A leucine exposed on a helix, with aspartates to one side and lysines to the other, was the most distinctive residue of this site on RuvA, the Holliday junction branch migration subunit, here from the Parcubacteria group. Against it lay two helices of a 63-residue minibinder. All structures and binding effects described here were computed rather than measured.

Target sequence: MIASIKGTIKFKKENFLVLENQGIGYKVFVPENILLGKNSGDELELFIYQHVREDALQLFGFLTLEELELFEKLISVSGVGPKTGMNAFSVASAKDIKSAIVNEDPAILKKVSGIGAKTAERIVLELKNKMAVLVGFDGIKTSEEMNADSDVIDALVSLGYQARQAQEALKKIDPEIKESGAKVKAVLKFLTK

Starting binder: SPLGPAERAERAQNMRFMEMIAEAIRVLRQMLREMPDDGENRRMRDRITRVIRIFEEAIPEMQ

Backbone model:
């Protein structure tokens, strides 16, 4: 089973690239952002999901193990095939997809080509517990950041700002600012320019 | 002190932010005093308490 490939991009097409290693060209389906961000001749390492059927062998590749693991969980849900699972990564980041599942908010999943309302709800229902374990591992920092950002937004709304306005401003401040009080100051400076 | 125009503007802005925050804290504390401490209000009271704590953390950043 092919788990990863490190090589040089030989060429790319609309939804795949050919990754060359030791004289062998591997056809690998990848998210759109990899296709847009990479060119022939670039070196690349991809984490691989190998999809094997009686009449087909397909490779699906991701830049990080986190993305691969999320992809594998998505396609484990009835009604989500590899193509549909790949489309999710064209609509949202792995972080946004995980947040949607953990928060039981299927809205972003419904935007994915091939995912309807029933399938989006099934994804949330079946994966919430699996995602909670992964978030728990990363979650000492991620959970605190999510709570801090929600509380920072609540603080800014209590000062009279709109939630959307506060959310957008919070994305634009220096990402090295971690403390909630410092985030409030930075957002206020941004919003009162 | 020999502060430049940019530094004076930043201090004045920080003073305005501190005044806004102090007023917000007064309002939020009044809301807590008026809100019954029971099961129906616990989540909202916890949110208000966390907001007050964040504002208290923000004040030193402006001094």
């Amino acid at each position: 089973m092919i788990a990863s490939i490190k090589g040089t991009i030989k060429f790319k097409k609309e939804n795949f690239l050919v990754l060359e290693n030791q004289g062998i060209g591997y056809k690998v389906f990848v998210p759109e952002n990899i296709l847009l961000g990479k060119n022939s001749g670039d070196e690349l390492e991809l984490f691989i999901y190998q999809h094997v059927r009686e009449d087909a062998l397909q490779l699906f590749g991701f830049l990080t193990l986190e993305e691969l693991e999320l992809f594998e969980k998505l396609i484990s849900v009835s009604g989500v095939g590899p193509k549909t699972g790949m489309n999710a990564f064209s609509v949202a980041s792995a972080k946004d997809i995980k947040s949607a599942i953990v928060n039981e908010d299927p809205a972003i999943l419904k935007k994915v080509s091939g995912i309807g309302a029933k399938t989006a709800e099934r994804i949330v229902l079946e994966l919430k517990n699996k995602m909670a374990v992964l978030v728990g591992f990363d979650g000492i920092k991620t959970s605190e950041e999510m709570n801090a950002d929600s509380d920072v937004i609540d603080a800014l709304v209590s000062l009279g700002y709109q939630a959307r306005q506060a959310q957008e401003a919070l994305k634009k401040i220096d990402p090295e600012i971690k403390e909630s009080g410092a985030k409030v100051k930075a957002v206020l400076k941004f919003l009162t320019k | 002190s020999p502060l430049g125009p940019a530094e004076r503007a930043e201090r004045a802005q920080n003073m305005r932010f501190m005044e806004m925050i102090a007023e917000a804290i007064r309002v939020l504390r009044q809301m807590l005093r008026e809100m019954p401490d029971d099961g129906e209000n616990r989540r909202m009271r916890d949110r208000i308490t966390r907001v007050i704590r964040i504002f208290e953390e923000a004040i030193p950043e402006m001094q």

Each trial made replacements in the reference, meaning the best binder up to that point.

## Trial 1: Ala24Leu + Arg50Met

Binder Ala24 only grazed target Leu159, while Arg50 lay against target Asp151 and formed a salt bridge with it. Once both replacements were in the sequence, predicted affinity was lower, and the starting design remained the reference. No reliable pose emerged. Methionine cannot form a salt bridge, a plausible cost, although the bulkier leucine may have contributed.

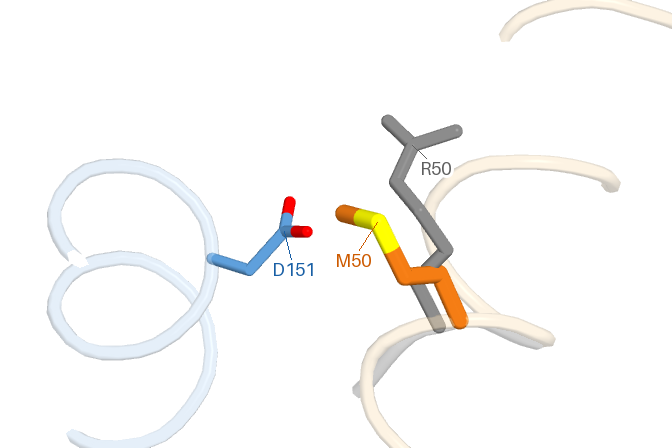
Arg50Met overlaid on the reference pose beside target Asp151, with the old side chain gray, the new one orange and the target blue. Throughout, dashed lines are the polar contacts of just the one model drawn; a bond that most other predictions lack is treated as absent in the text.

## Trial 2: Gln13Tyr + Met62Glu

Binder Gln13 hydrogen-bonded to target Thr192, and Met62 rested on target Lys185. In modelled binding, the variant was impaired, and its placement was uncertain. Tyrosine may not have reproduced glutamine's hydrogen-bond geometry, or glutamate, despite its complementary charge, may have covered the lysine's hydrocarbon stem poorly.

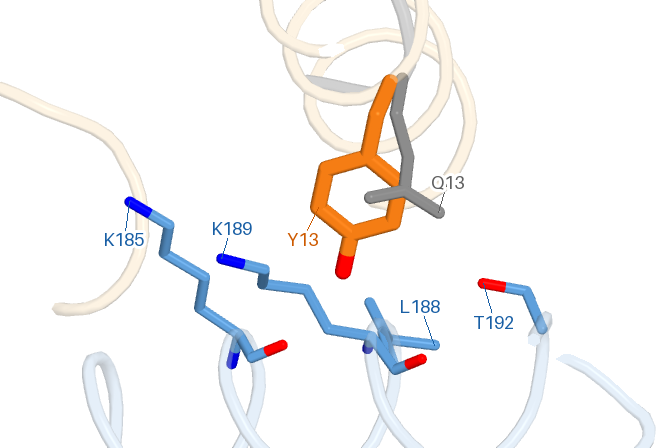
Gln13Tyr overlaid on the reference pose, with target Lys185, Leu188, Lys189 and Thr192.

## Trial 3: Arg47Glu + Glu57Ala

Binder Arg47 made a salt bridge with target Asp154, whereas Glu57 just brushed target Ser180 and Gly181. The variant was predicted to underperform the reference. It could not be placed confidently, but the charge reversal was the likelier culprit, since it would set two carboxylates face to face.

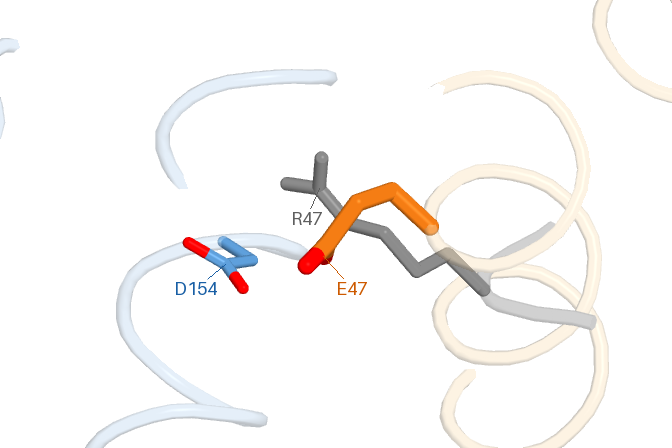
Arg47Glu beside target Asp154.

## Trial 4: Arg50Lys + Ile54Arg

Binder Arg50 and Ile54 both leaned on target Asp151, with the isoleucine also reaching target Ser180. The computed outcome was a loss of binding, without a dependable pose. Adding positive charge near an aspartate looks attractive, but it probably sacrificed compact nonpolar packing, and lysine need not pair as arginine does.

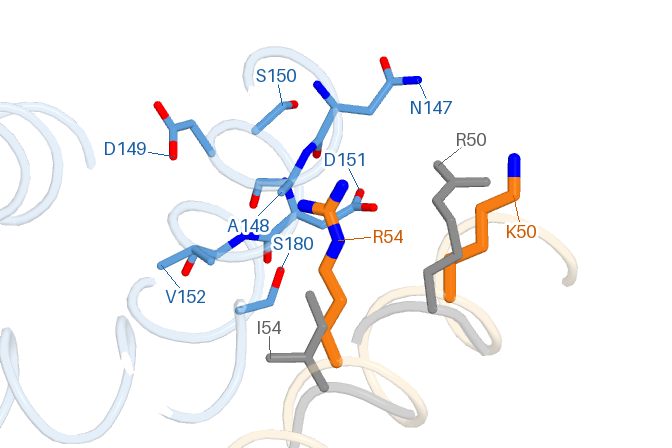
Arg50Lys + Ile54Arg overlaid on the reference pose, with target residues including Asp151, Val152 and Ser180.

## Trial 5: Arg50Tyr + Ile54Val

The same two neighbours of target Asp151 became an aromatic residue and a smaller branched one. The prediction classed the pair as destabilizing for binding, and gave no trustworthy geometry. Tyrosine removed the charge and valine trimmed the packing surface, so either could have been responsible.

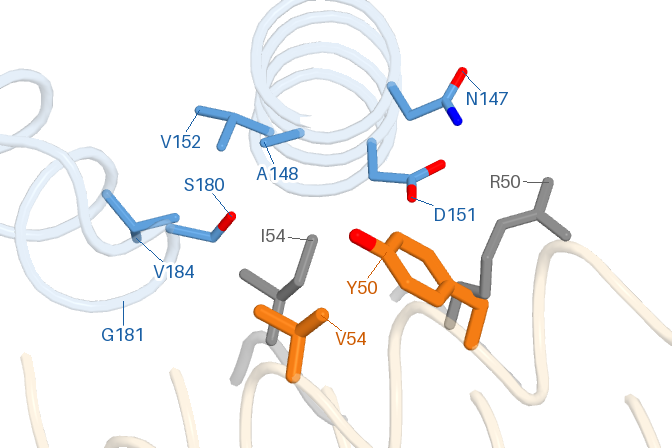
Arg50Tyr + Ile54Val overlaid on the reference pose, with target residues including Asp151, Val152, Ser180 and Val184.

## Trial 6: Asn14Glu + Val51Phe

Binder Asn14 scarcely reached target Lys185, while Val51 sat against target Asp154 and Ala155. With both replacements in place, expected affinity fell. No convincing complex was obtained, but a phenyl ring may have been too large for the space valine filled against the target helix.

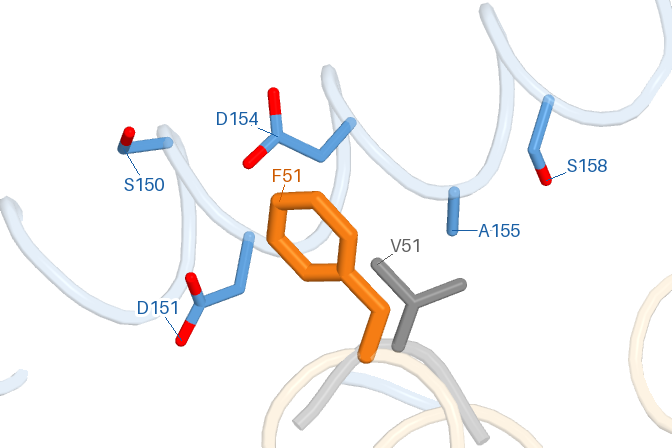
Val51Phe overlaid on the reference pose, with target residues including Asp154, Ala155 and Ser158.

## Trial 7: Ala24Gln + Leu28Ile

Binder Ala24 and Leu28 made only glancing contact with target Leu159 and Ser158, respectively. Predicted binding improved, and both replacements entered the reference. Gln24 lay against both target residues and hydrogen-bonded to the Ser158 backbone. Ile28 had no persistent partner, and binder Ile54 gained contact with target Ala155. Glutamine's reach and amide offered the likeliest explanation, though its effect was not isolated.

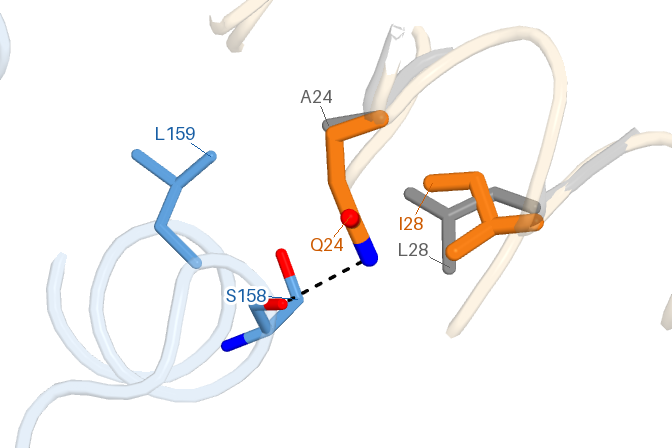
Ala24Gln + Leu28Ile beside target Ser158 and Leu159, with the old binder overlaid on the new pose.

## Trial 8: Glu40Arg + Arg50Lys

Binder Glu40 had no lasting target contact, while Arg50 still paired with target Asp151. The variant underperformed the new reference in the prediction. The pose shifted, and binder Ile54 traded target Ala155 for Val152. Arg40 found no steady partner, and Lys50 touched the aspartate without a salt bridge. This suggested that arginine's longer reach and forked tip mattered beyond charge alone, consistent with the earlier losses involving position 50.

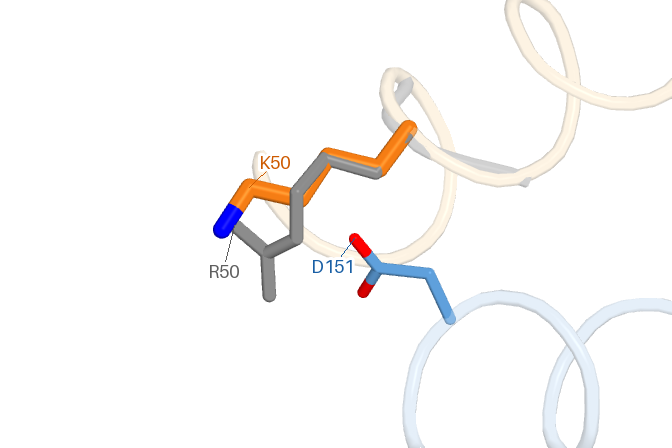
Arg50Lys beside target Asp151, with the old binder overlaid on the new pose.

## Trial 9: Asn41Gln + Ala58Leu

Binder Asn41 made no regular contact with the target, but Ala58 nestled against target Gly181 and Val184. The modelled outcome was a large loss of binding, with no reliable pose. An alanine facing a glycine lets helices approach closely, and leucine probably wedged them apart.

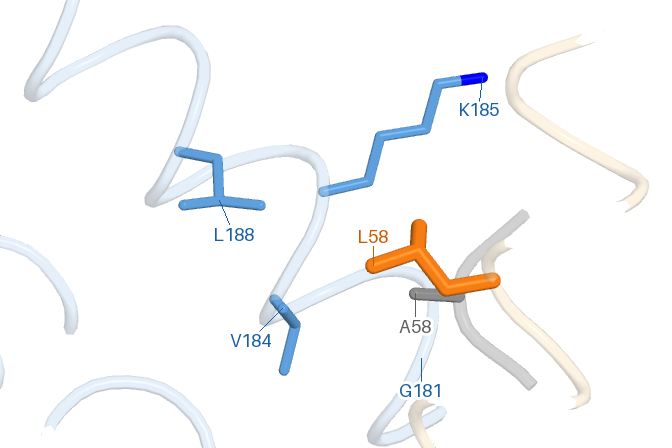
Ala58Leu with target Gly181, Val184, Lys185 and Leu188.

## Trial 10: Phe55His

Binder Phe55 covered target Ala155 and Leu159. This single replacement was predicted to be strongly destabilizing for binding. Although the variant's placement was unresolved, the loss belonged to position 55 alone. Histidine's smaller, polar ring was presumably a poor cover for this hydrophobic patch.

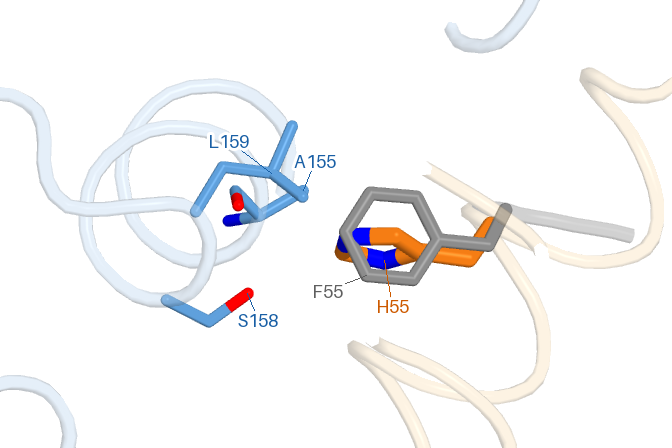
Phe55His overlaid on the reference pose, with target Ala155, Ser158 and Leu159.

## Trial 11: Phe17Tyr

Binder Phe17 lay across target Leu188, Lys189 and Thr192. Once tyrosine was in the sequence, computed affinity was about the same, and the reference kept phenylalanine. In a shifted pose, Tyr17 still rested on target Leu188 and hydrogen-bonded to its backbone and to target Thr192. Those bonds may merely have repaid the lost packing and the cost of stripping water from the hydroxyl.

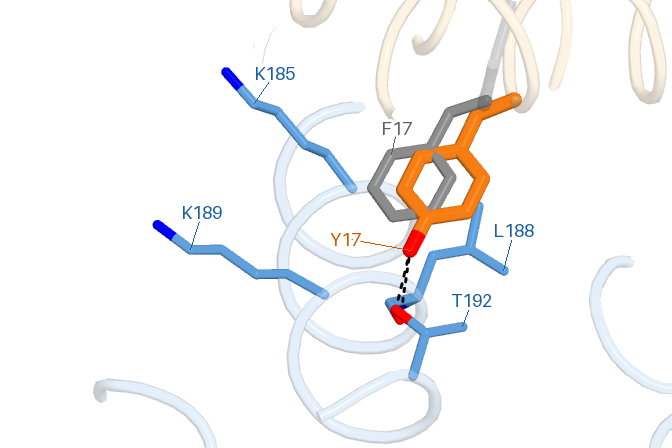
Phe17Tyr with target Lys185, Leu188, Lys189 and Thr192.

## Trial 12: Glu57Pro + Met62Arg

Binder Glu57 skimmed target Ser180 and Gly181, and Met62 lay on target Lys185. Predicted binding was severely impaired, and no credible pose remained. Proline could have distorted the binder's second helix, while arginine would have brought positive charge up to the lysine; the two effects could not be separated.

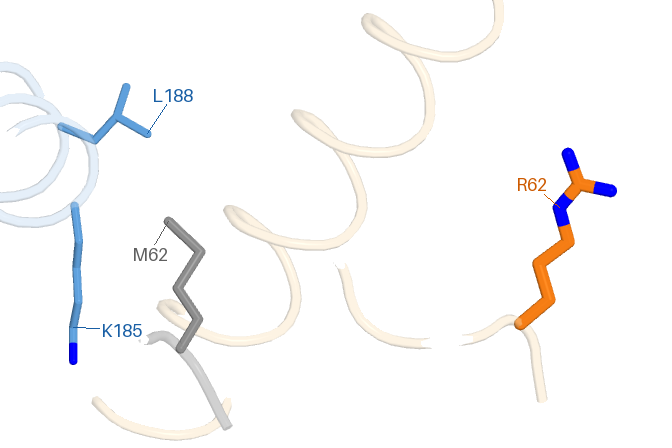
Met62Arg overlaid on the reference pose, with target Lys185 and Leu188.

## Trial 13: Ile28Met + Met31Glu

Neither Ile28 nor Met31, both on the binder's first helix, touched the target consistently. The variant was predicted to outbind the reference and took its place. Met28 reached target Ser158, Glu31 had no stable contact, and binder Ile54 moved from target Ala155 to Val152. The longer, unbranched methionine plausibly extended the interface, though a longer-range electrostatic contribution from glutamate could not be excluded.

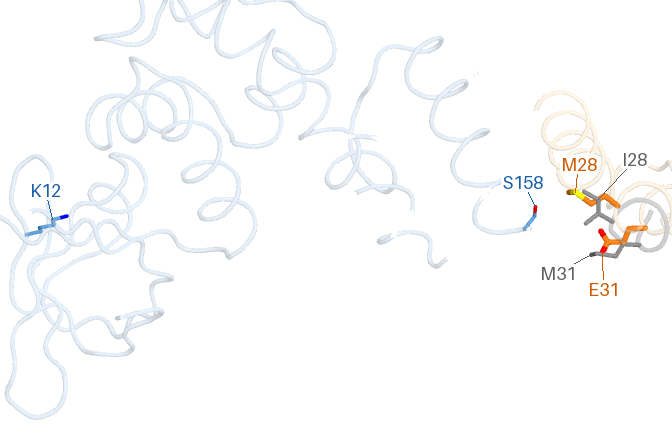
Ile28Met + Met31Glu with target Lys12 and Ser158.

## Trial 14: Ile54Lys + Glu61Trp

Binder Ile54 fitted among target Asp151, Val152 and Ser180. Binder Glu61 touched target Ala182 and made a backbone hydrogen bond with target Lys185. The computed outcome was a large loss of binding.

Yet Lys54 hydrogen-bonded to target Ser180, as did binder Glu57, and Trp61 spread over target Glu179, Gly181 and Ala182 while keeping the backbone bond. Lost were the contact with target Val152 and a salt bridge from binder Glu10 to target Lys189. These contacts did not readily explain so large a drop; partial burial of the new lysine's charge was one possibility.

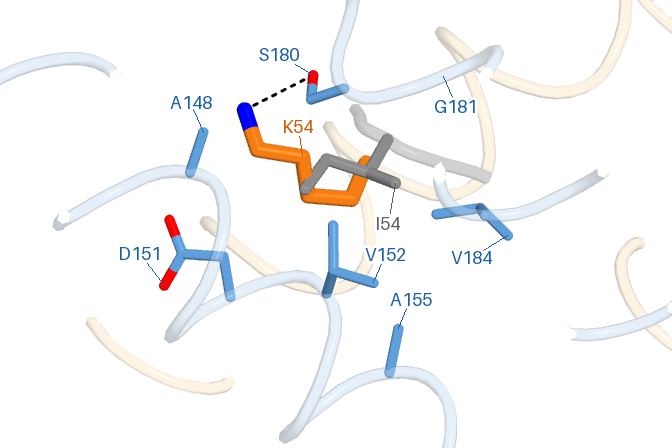
Ile54Lys with target residues including Asp151, Val152 and Ser180.

## Trial 15: Met62Phe

Binder Met62, near the end of the second helix, rested on target Lys185. Its replacement was predicted to stabilize binding and was kept. Phe62 held the same partner, which binder Glu61 now also leaned against. Binder Gln13 and Asn14 gained hydrogen bonds to target Lys189, while packing was lost between that lysine and binder Phe17, and between binder Gln24 and target Ser158. A rigid, uncharged ring probably made a better platform for the stem of target Lys185, in keeping with the losses in both variants carrying a charge at position 62.

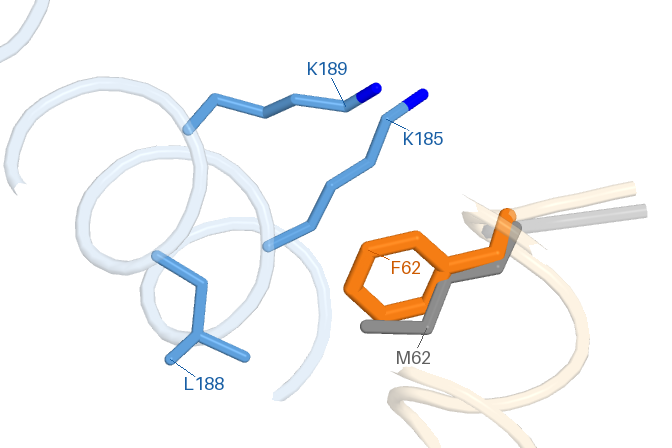
Met62Phe beside target Lys185, Leu188 and Lys189, with the old binder overlaid on the new pose.

## The resulting binder and its site

The best design overall carried Ala24Gln + Leu28Met + Met31Glu + Met62Phe. It was predicted to bind far better than the start, with a confidently modelled interface.

Final binder: SPLGPAERAERAQNMRFMEMIAEQIRVMRQELREMPDDGENRRMRDRITRVIRIFEEAIPEFQ

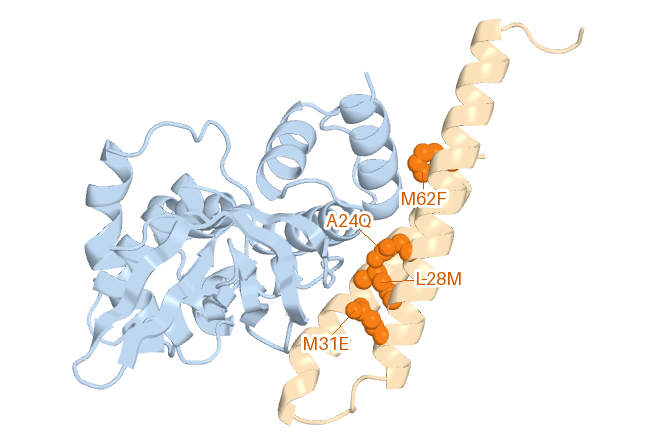
The whole final complex, with the target pale blue, the binder pale orange and the side chains that differ from the start as orange spheres.

The predictions favored a snug nonpolar core: binder Phe55 and Met20 over target Leu159, Val51 against target Ala155, Ile54 against target Val152, and a small Ala58 opposite target Gly181. On the acidic side, they favored binder arginines at 47 and 50, paired with target Asp154 and Asp151. On the basic side, they favored binder Phe62 on target Lys185, amides at 13 and 14 bonding to target Lys189, and either phenylalanine or tyrosine at 17 on target Leu188. At the rim, binder Gln24 and Met28 were long enough to reach target Ser158, and Met44 touched target Leu36.

The clearest thing to avoid was a polar ring at binder position 55. Paired replacements also argued, less directly, against bulk at 51 or 58, charge at 54 or 62, proline within the second helix, and giving up either arginine, even for lysine at 50.